# Side-chain swaps in an antibody Fv against an S4 domain-containing protein

The target was an S4 domain-containing protein from Gammaproteobacteria.

Target sequence: MTQEINLKSEISATHTGLRLDQALAELFPDYSRTRIKEWILDGKVSVDGTVVNKPREKVLESQEIEV

Starting Fv, with heavy (HC) and light (LC) chains each numbered sequentially: VH: QVQLQESGPGLVKPSETLSLTCTVSGGSDDDGAYYLGWIRQPPGKGLEWIGSIYYTGKAHYNPSLKSRVTISVDTSKNQFSLKMNSMTAADTAVYYCARSEVLYGSDNPPRGFLAFIYWGQGTLVTVSS VL: QSALTQPPSVSGAPGQRVAISCTGSSANNVNFNRVHWYQQLPRTAPKLLIYGNKNRPSGVPDRFSGSQSGTSASLVITGLQPEDEADYFCQSSGKSRKYKVFGTGTKVTVL

Modelled complex:
């Protein structure tokens, strides 16, 4: 049985200025940085409803991230 | 260096819609590390944040103004805009566009802070019949 | 109706120390770990003076300092100079509430 992974989080002020891959690793610590980077590159991650495929893009407070 | 310049009418009649544009020039090609915002100041009074927008078009608004405010961005023209409906005399103010960017502190590890670093000169908008 | 209250005015003679408080009207609505301060000289746009409670941008003299304790933040000007006569505003970065709040503002008068 395969469960759909549906991860959602809001960027807090403490994560402002982190790279997207770093922010996701801190928000979802059960997943490796390598796995998270693959999700981003594969277009599986959105920021405020817009797909972001650059792991180094900086995140800002109030943004909503979905995987 | 980043420079911001407001443009638009200085006089608006009651009940009409204010439309302002901010042109952003200079600066570096950063990967999305800023918001563009509108802040107003009634004469002799304090600052009020109206809203901010990310380059992808996602905006956040002051809840007290949200019902009548729209902010939009046109990255191809290096511009973003403010529309505010149903203007009244209470909306008479200097309107600033500003850019908040991430600044890092000296902590270990460094923490990022989003602060309004760049400001336009401001434009007075008077609401009068 | 700002959630951040500042004294309307403070004054001091040249060389003196002045302090400006910034306090939350409701402690649960504002995050005082990320207070910024802006200086507004007469008829000019605000200028960032202090960010993240205590950090100075390049070009801001070290006679300006900031601190935070509980639900209150403070801006201190030591060695007060005539050019420091201005309005000063605190601003919270806000917790998860997606908006920005400026303080009520403080006029600093140099005697």
């Amino acid at each position: 049985m395969t469960q759909e992974i549906n991860l959602k989080s809001e960027i807090s002020a403490t994560h402002t200025g982190l790279r997207l891959d770093q922010a996701l690793a801190e928000l979802f610590p059960d997943y490796s940085r390598t796995r998270i980077k693959e999700w981003i590159l594969d277009g599986k991650v959105s920021v405020d409803g817009t797909v972001v495929n650059k792991p180094r893009e900086k995140v800002l407070e109030s943004q909503e991230i979905e995987v | 260096q980043v420079q911001l310049q407001e443009s638009g009418p200085g006089l608006v009649k009651p009940s009409e819609t204010l439309s302002l544009t901010c042109t952003v020039s200079g600066g570096s090609d950063d990967d999305g590390a800023y918001y563009l915002g509108w802040i107003r100041q009634p004469p002799g009074k304090g600052l009020e944040w109206i809203g901010s927008i990310y380059y992808t078009g996602k905006a956040h608004y002051n809840p007290s103004l949200k019902s009548r405010v729209t902010i939009s961005v046109d990255t191809s023209k290096n511009q973003f805009s403010l529309k505010m409906n149903s203007m009244t005399a209470a909306d008479t103010a200097v309107y600033y566009c500003a850019r908040s960017e991430v600044l890092y502190g000296s902590d270990n590890p460094p923490r990022g802070f989003l602060a309004f670093i760049y400001w336009g000169q401001g434009t007075l908008v008077t609401v009068s019949s | 109706q700002s959630a951040l209250t500042q004294p309307p005015s403070v004054s001091g003679a040249p060389g003196q120390r002045v302090a400006i408080s910034c306090t939350g009207s409701s402690a649960n609505n504002v995050n005082f770990n990320r207070v910024h301060w802006y200086q507004q000289l007469p008829r000019t746009a605000p200028k960032l003076l202090i960010y993240g409670n205590k950090n100075r941008p390049s070009g801001v003299p070290d006679r300006f300092s900031g601190s935070q304790s509980g639900t209150s933040a403070s801006l201190v000007i030591t060695g007060l100079q005539p050019e420091d006569e201005a309005d000063y505003f605190c601003q919270s970065s806000g917790k998860s509430r997606k908006y920005k709040v400026f303080g009520t503002g403080t006029k600093v008068t140099v005697l």

All structures and binding outcomes were computed predictions, untested by experiment.

## Design 1: HC Y54F

HC Y54, in CDR-H2, hydrogen-bonded to target E57 and lay against L60 and Q63. In this binder, Y54F was predicted to reduce binding, and the parent sequence was kept. The variant could not be placed reliably on the target. Phenylalanine lacks only the hydroxyl, which suggested that this polar group mattered.

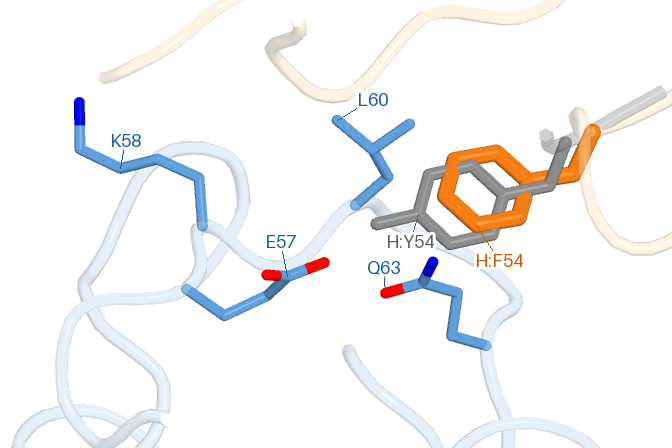
HC Y54F near target E57, K58, L60 and Q63, with the old side chain gray, the new one orange and target residues blue. In every panel, a dashed line is a polar contact in that particular model; the description keeps to bonds found in a majority of the models.

## Design 2: HC P110G

HC P110, in CDR-H3, had no consistent target contact. Incorporating P110G boosted predicted affinity, and this design became the parent sequence. G110 formed a backbone-to-backbone hydrogen bond with target L18, and HC R111 settled against the same residue. Glycine has the amide hydrogen and flexibility that proline lacks, which probably helped the two loops pair.

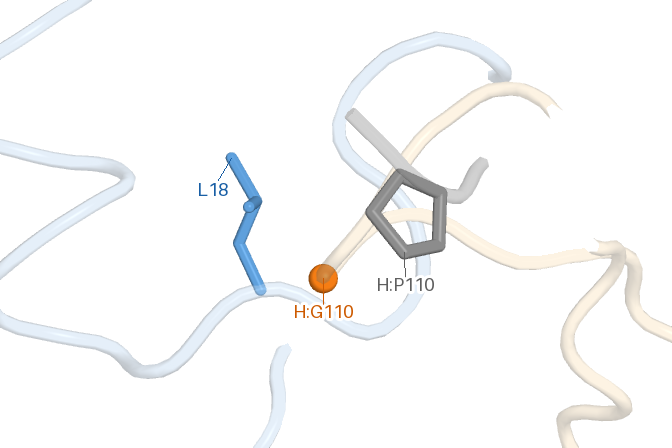
HC P110G beside target L18, with the old binder superimposed on the new pose.

## Design 3: HC Y54F/Y104H

HC Y54 now contacted target L60 and Q63, hydrogen-bonding to the latter. HC Y104, in CDR-H3, rested on target G17 and hydrogen-bonded to its backbone and to K58. The Y54F/Y104H variant was predicted to bind less tightly than the parent sequence and was dropped. F54 retained only L60 and H104 merely grazed target K58, although LC R34 gained a bond to the target A13 backbone. Losing the tyrosines' hydrogen bonds was a plausible cause, but the two swaps could not be separated.

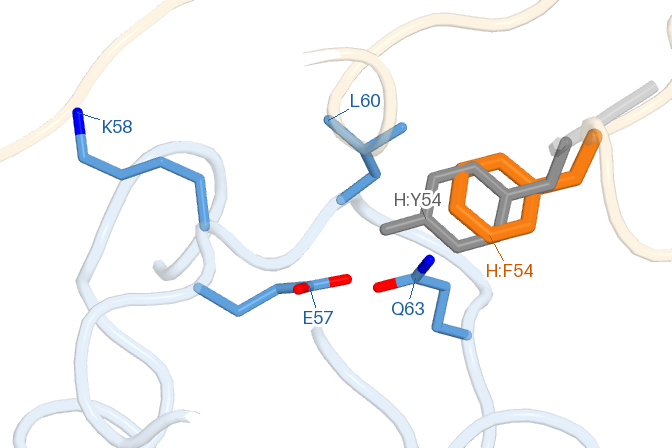
HC Y54F near target E57, K58, L60 and Q63.

## Design 4: HC Y104F

This swap removed only the hydroxyl from HC Y104, the hydrogen-bonding partner of target G17 and K58. Computed affinity following Y104F was lower, so tyrosine stayed. The ring still covered G17, but both hydrogen bonds disappeared, as did the one between HC G110 and target L18. The hydroxyl therefore seemed to help position the wider CDR-H3 loop.

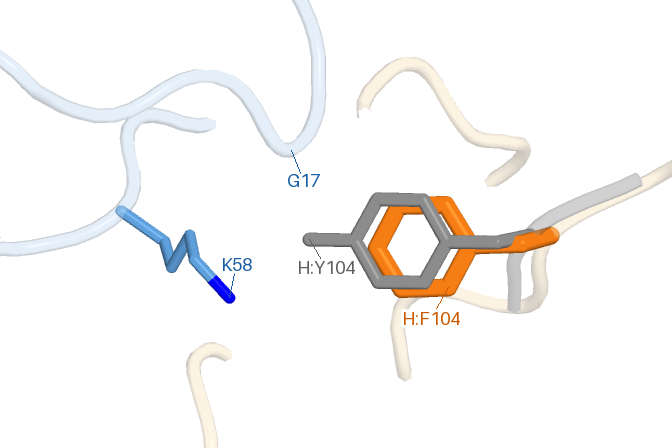
HC Y104F beside target G17 and K58.

## Design 5: HC Y34I/K58R

HC Y34, in CDR-H1, brushed target L60, while HC K58, in CDR-H2, lay against target D48. Compared with the parent sequence, Y34I/K58R was predicted to leave affinity about the same, and it was not adopted. I34 remained marginal, whereas R58 formed salt bridges with target D48 and E64. HC T56 gained a hydrogen bond to D48 and HC Y54 one to the target E61 backbone, but HC Y35 lost its hold on L60 and E61. These gains and losses may have cancelled.

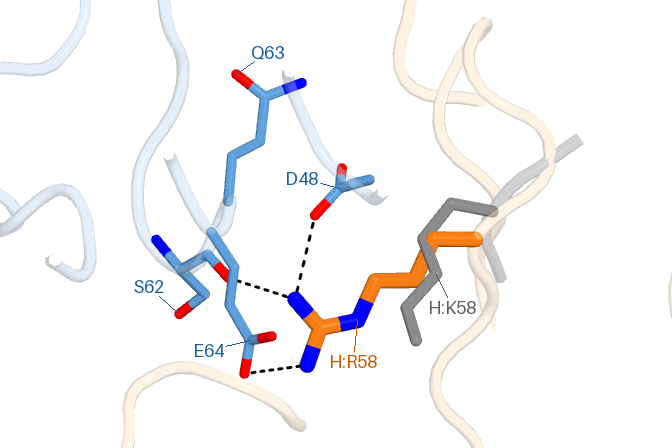
HC K58R near target D48, S62, Q63 and E64.

## Design 6: HC Y104F/G110Y

HC Y104 hydrogen-bonded to target G17 and K58, and HC G110 to the target L18 backbone. Together, Y104F/G110Y reduced modelled binding, and neither was kept. F104 touched G17 and K58 without hydrogen bonds, while Y110 only skimmed target T16, G17 and L18. Because Y104F alone had already broken the L18 bond, the effect of G110Y remained uncertain, though it offered no rescue.

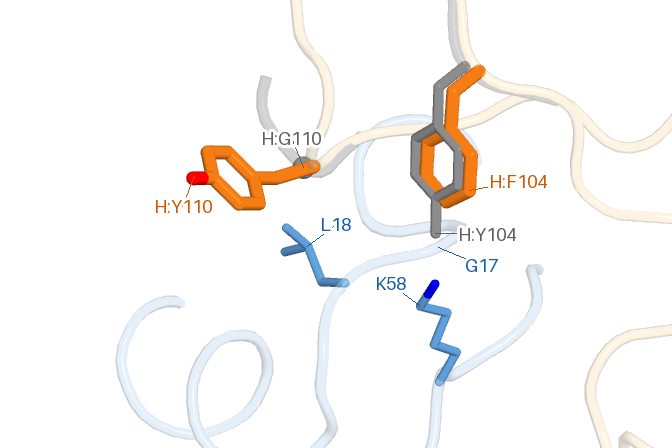
HC Y104F/G110Y near target G17, L18 and K58.

## Design 7: HC Y55N

HC Y55, in CDR-H2, made only light contact with target E57. Incorporating Y55N lowered predicted affinity, leaving the parent sequence in place. N55 had no lasting contact, HC Y35 lost target L60 and E61, and LC K98 lost its salt bridge to target E64. HC A33 and Y54 picked up L60 and E61, respectively. These scattered changes suggested that the large ring had helped set the binding orientation.

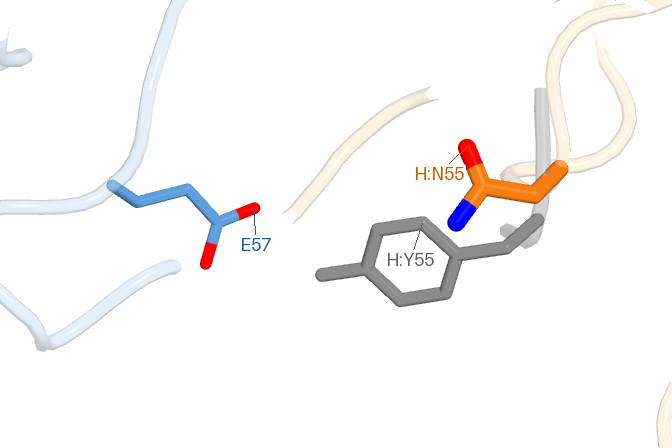
HC Y55N beside target E57.

## Design 8: HC L114F

HC L114, in CDR-H3, leaned against target E61. The L114F variant was predicted to bind far less tightly than the parent sequence and was discarded. No dependable binding geometry emerged, so contacts could not explain the loss. The larger, rigid ring may not have fitted the space that leucine occupied.

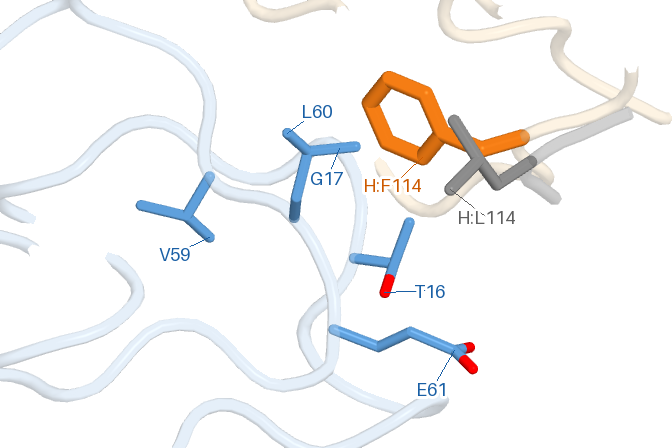
HC L114F among target T16, G17, V59, L60 and E61.

## Design 9: HC H60R/LC R97Y

HC H60, in CDR-H2, touched target S62, while LC R97, in CDR-L3, had no stable partner. Predicted affinity following H60R/R97Y was higher, and both swaps entered the parent sequence. R60 formed a salt bridge with target D48 and a hydrogen bond to the S62 backbone, and Y97 nestled against target A13 and E61. LC R34 gained a bond to the A13 backbone, while HC Y54 left target Q63. Charge pairing and aromatic packing could both have helped, and neither swap was tested alone.

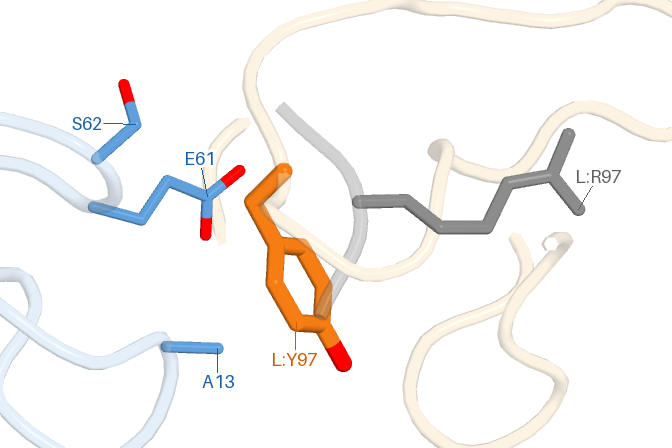
LC R97Y near target A13, E61 and S62.

## Design 10: LC Y97W

LC Y97 sat against target A13 and E61. Relative to the parent sequence, Y97W was predicted to roughly preserve affinity, and tyrosine was retained. Tryptophan touched the same two residues. The site apparently accepted either ring, with no benefit from the larger one.

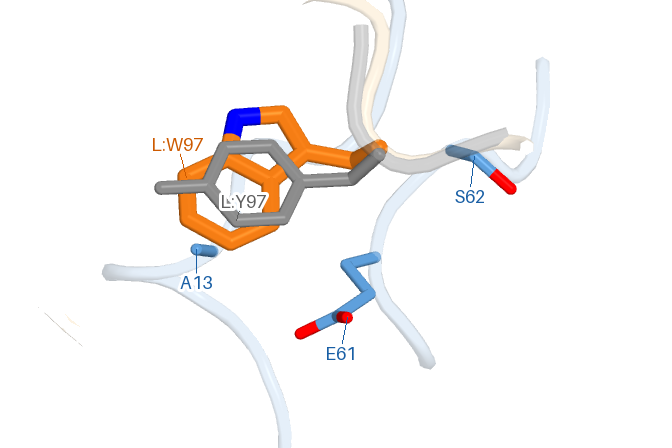
LC Y97W near target A13, E61 and S62.

## Design 11: HC Y54D

In the current parent sequence, HC Y54 hydrogen-bonded to target E57 and contacted L60. In this binder, Y54D weakened predicted binding and was rejected. Aspartate gave up both interactions and placed a negative charge near target D48, where repulsion was likely. Together with Y54F, this suggested that the position needed both ring and hydroxyl.

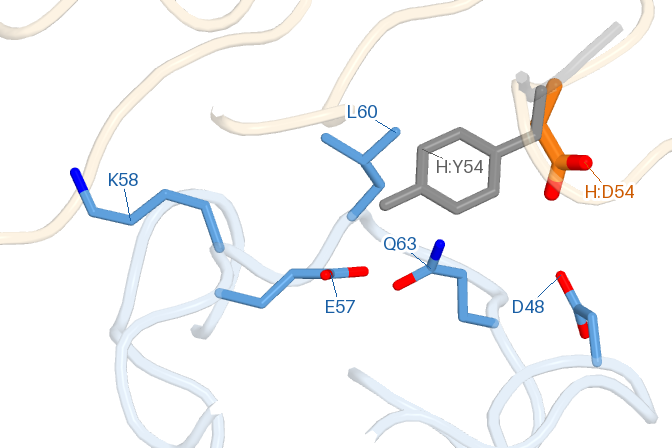
HC Y54D among target D48, E57, K58, L60 and Q63.

## Design 12: HC A33L

HC A33, in CDR-H1, abutted target K58. Incorporating A33L reduced computed affinity, so the swap was not carried forward. Leucine still touched that lysine, but the hydrogen bonds from HC Y54 to target E57 and from HC Y104 to target K58 were lost. HC V102 also left target G17. The added bulk probably pushed neighboring residues away from their partners.

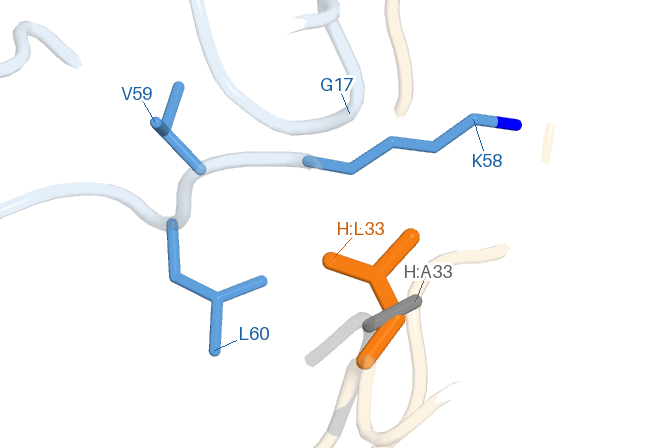
HC A33L near target G17, K58, V59 and L60.

## Design 13: HC A33G

This swap removed the methyl group with which HC A33 met target K58. The A33G variant was predicted to bind more tightly than the parent sequence and replaced it. G33 only grazed target K58 and L60. HC Y35 lost its bond to the target E61 backbone, and LC K98 lost a salt bridge to target E10, so the contacts did not explain the gain. Given the leucine result, reduced crowding or greater backbone freedom was plausible.

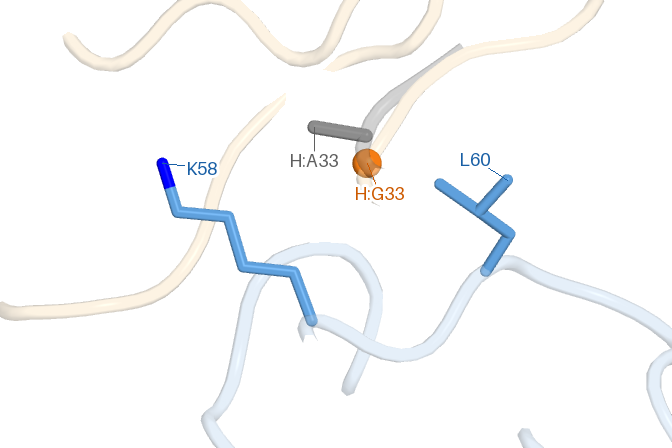
HC A33G beside target K58 and L60.

## Design 14: HC R60Y

HC R60 paired with target D48 and hydrogen-bonded to the S62 backbone. Modelled affinity following R60Y was lower, and arginine stayed. Tyrosine kept the S62 bond but lost the salt bridge. New backbone hydrogen bonds from LC S96 and Y97 to S62, and contact between HC Y54 and target Q63, did not compensate. Positive charge near D48 thus appeared valuable here.

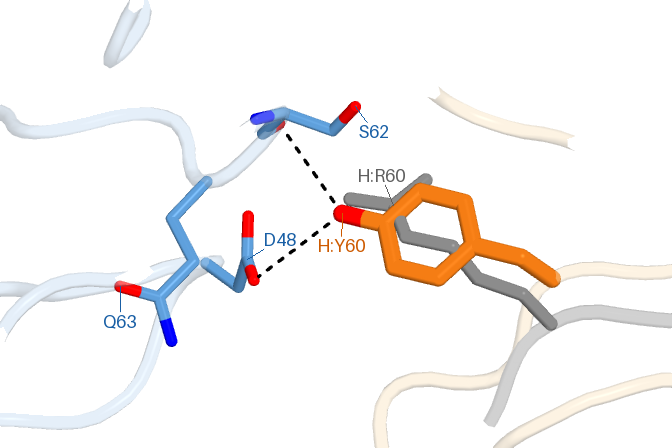
HC R60Y near target D48, S62 and Q63.

## Design 15: LC N33D

LC N33, in CDR-L1, did not consistently reach the target. N33D was predicted to leave affinity near that of the parent sequence, which was kept. Aspartate also found no partner, so its charge was probably too distant to matter.

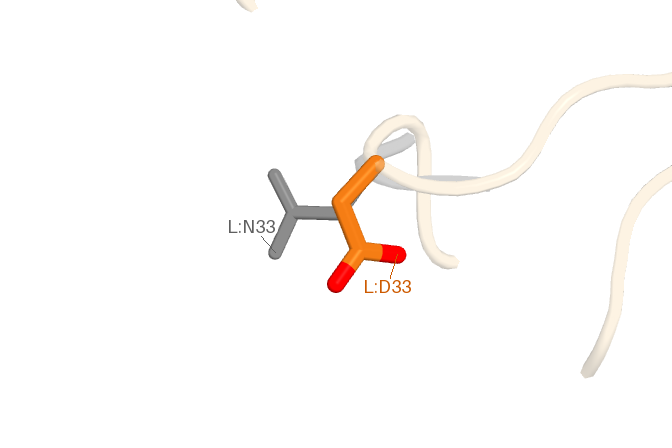
LC N33D, with no target residue close enough to be drawn.

## Design 16: HC V102H

HC V102, in CDR-H3, fitted against target T16 and G17. In this binder, V102H sharply reduced predicted binding and was not retained. Histidine touched target G17 and K58 but no longer T16, and the bond between HC G110 and target L18 vanished. The larger, polar ring probably disturbed the close fit between the loops.

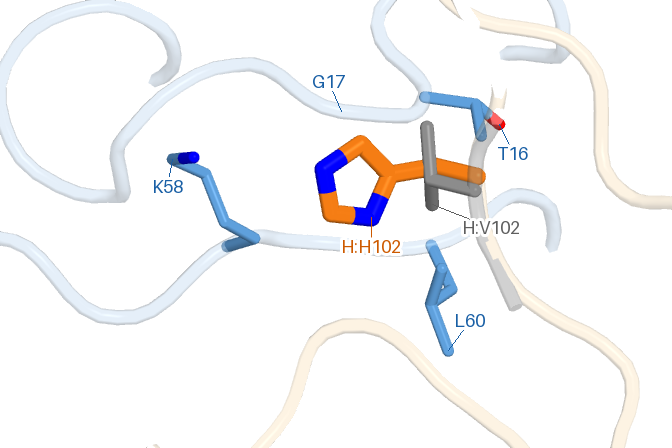
HC V102H near target T16, G17, K58 and L60.

## The resulting sequence

Design 13 was the best overall, carrying HC A33G/H60R/P110G and LC R97Y. It was predicted to bind far better than the starting Fv, with moderate confidence in the modelled interface.

Final sequence: VH: QVQLQESGPGLVKPSETLSLTCTVSGGSDDDGGYYLGWIRQPPGKGLEWIGSIYYTGKARYNPSLKSRVTISVDTSKNQFSLKMNSMTAADTAVYYCARSEVLYGSDNPGRGFLAFIYWGQGTLVTVSS VL: QSALTQPPSVSGAPGQRVAISCTGSSANNVNFNRVHWYQQLPRTAPKLLIYGNKNRPSGVPDRFSGSQSGTSASLVITGLQPEDEADYFCQSSGKSYKYKVFGTGTKVTVL

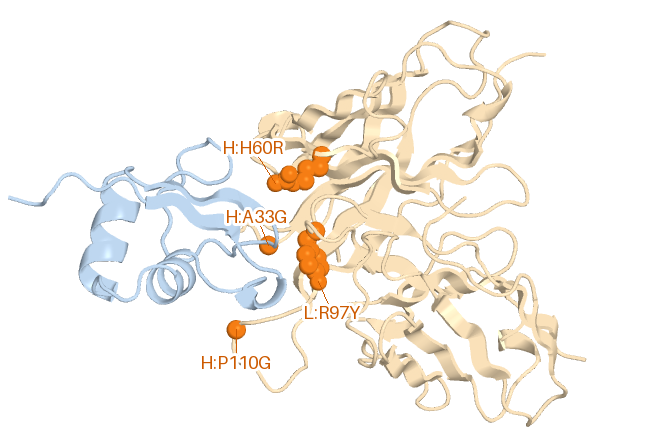
The final complex, with the target pale blue, the binder pale orange and side chains differing from the start as orange spheres.

## What the predictions favored

Along target T16 to L18, the predictions favored a close CDR-H3 approach, with compact valine at HC 102, a tyrosine hydroxyl at HC 104 and glycine at HC 110. In the final model, HC G110 and G112 paired backbone to backbone with target L18 and T16, while HC R111 formed a salt bridge with target E26.

Around target E57 to E61, they favored tyrosines at HC 54 and 55, glycine at HC 33 and leucine at HC 114. Target D48 was well matched by arginine at HC 60. At LC 97, tyrosine or tryptophan served similarly against target A13 and E61, with LC K100 supplying a salt bridge to E61.

The predictions disfavored added bulk at HC 33, 102 and 114, loss of the hydroxyl at HC 54 or 104, and an acidic side chain at HC 54. Extra contacts alone did not ensure better predicted binding, particularly when established ones were displaced.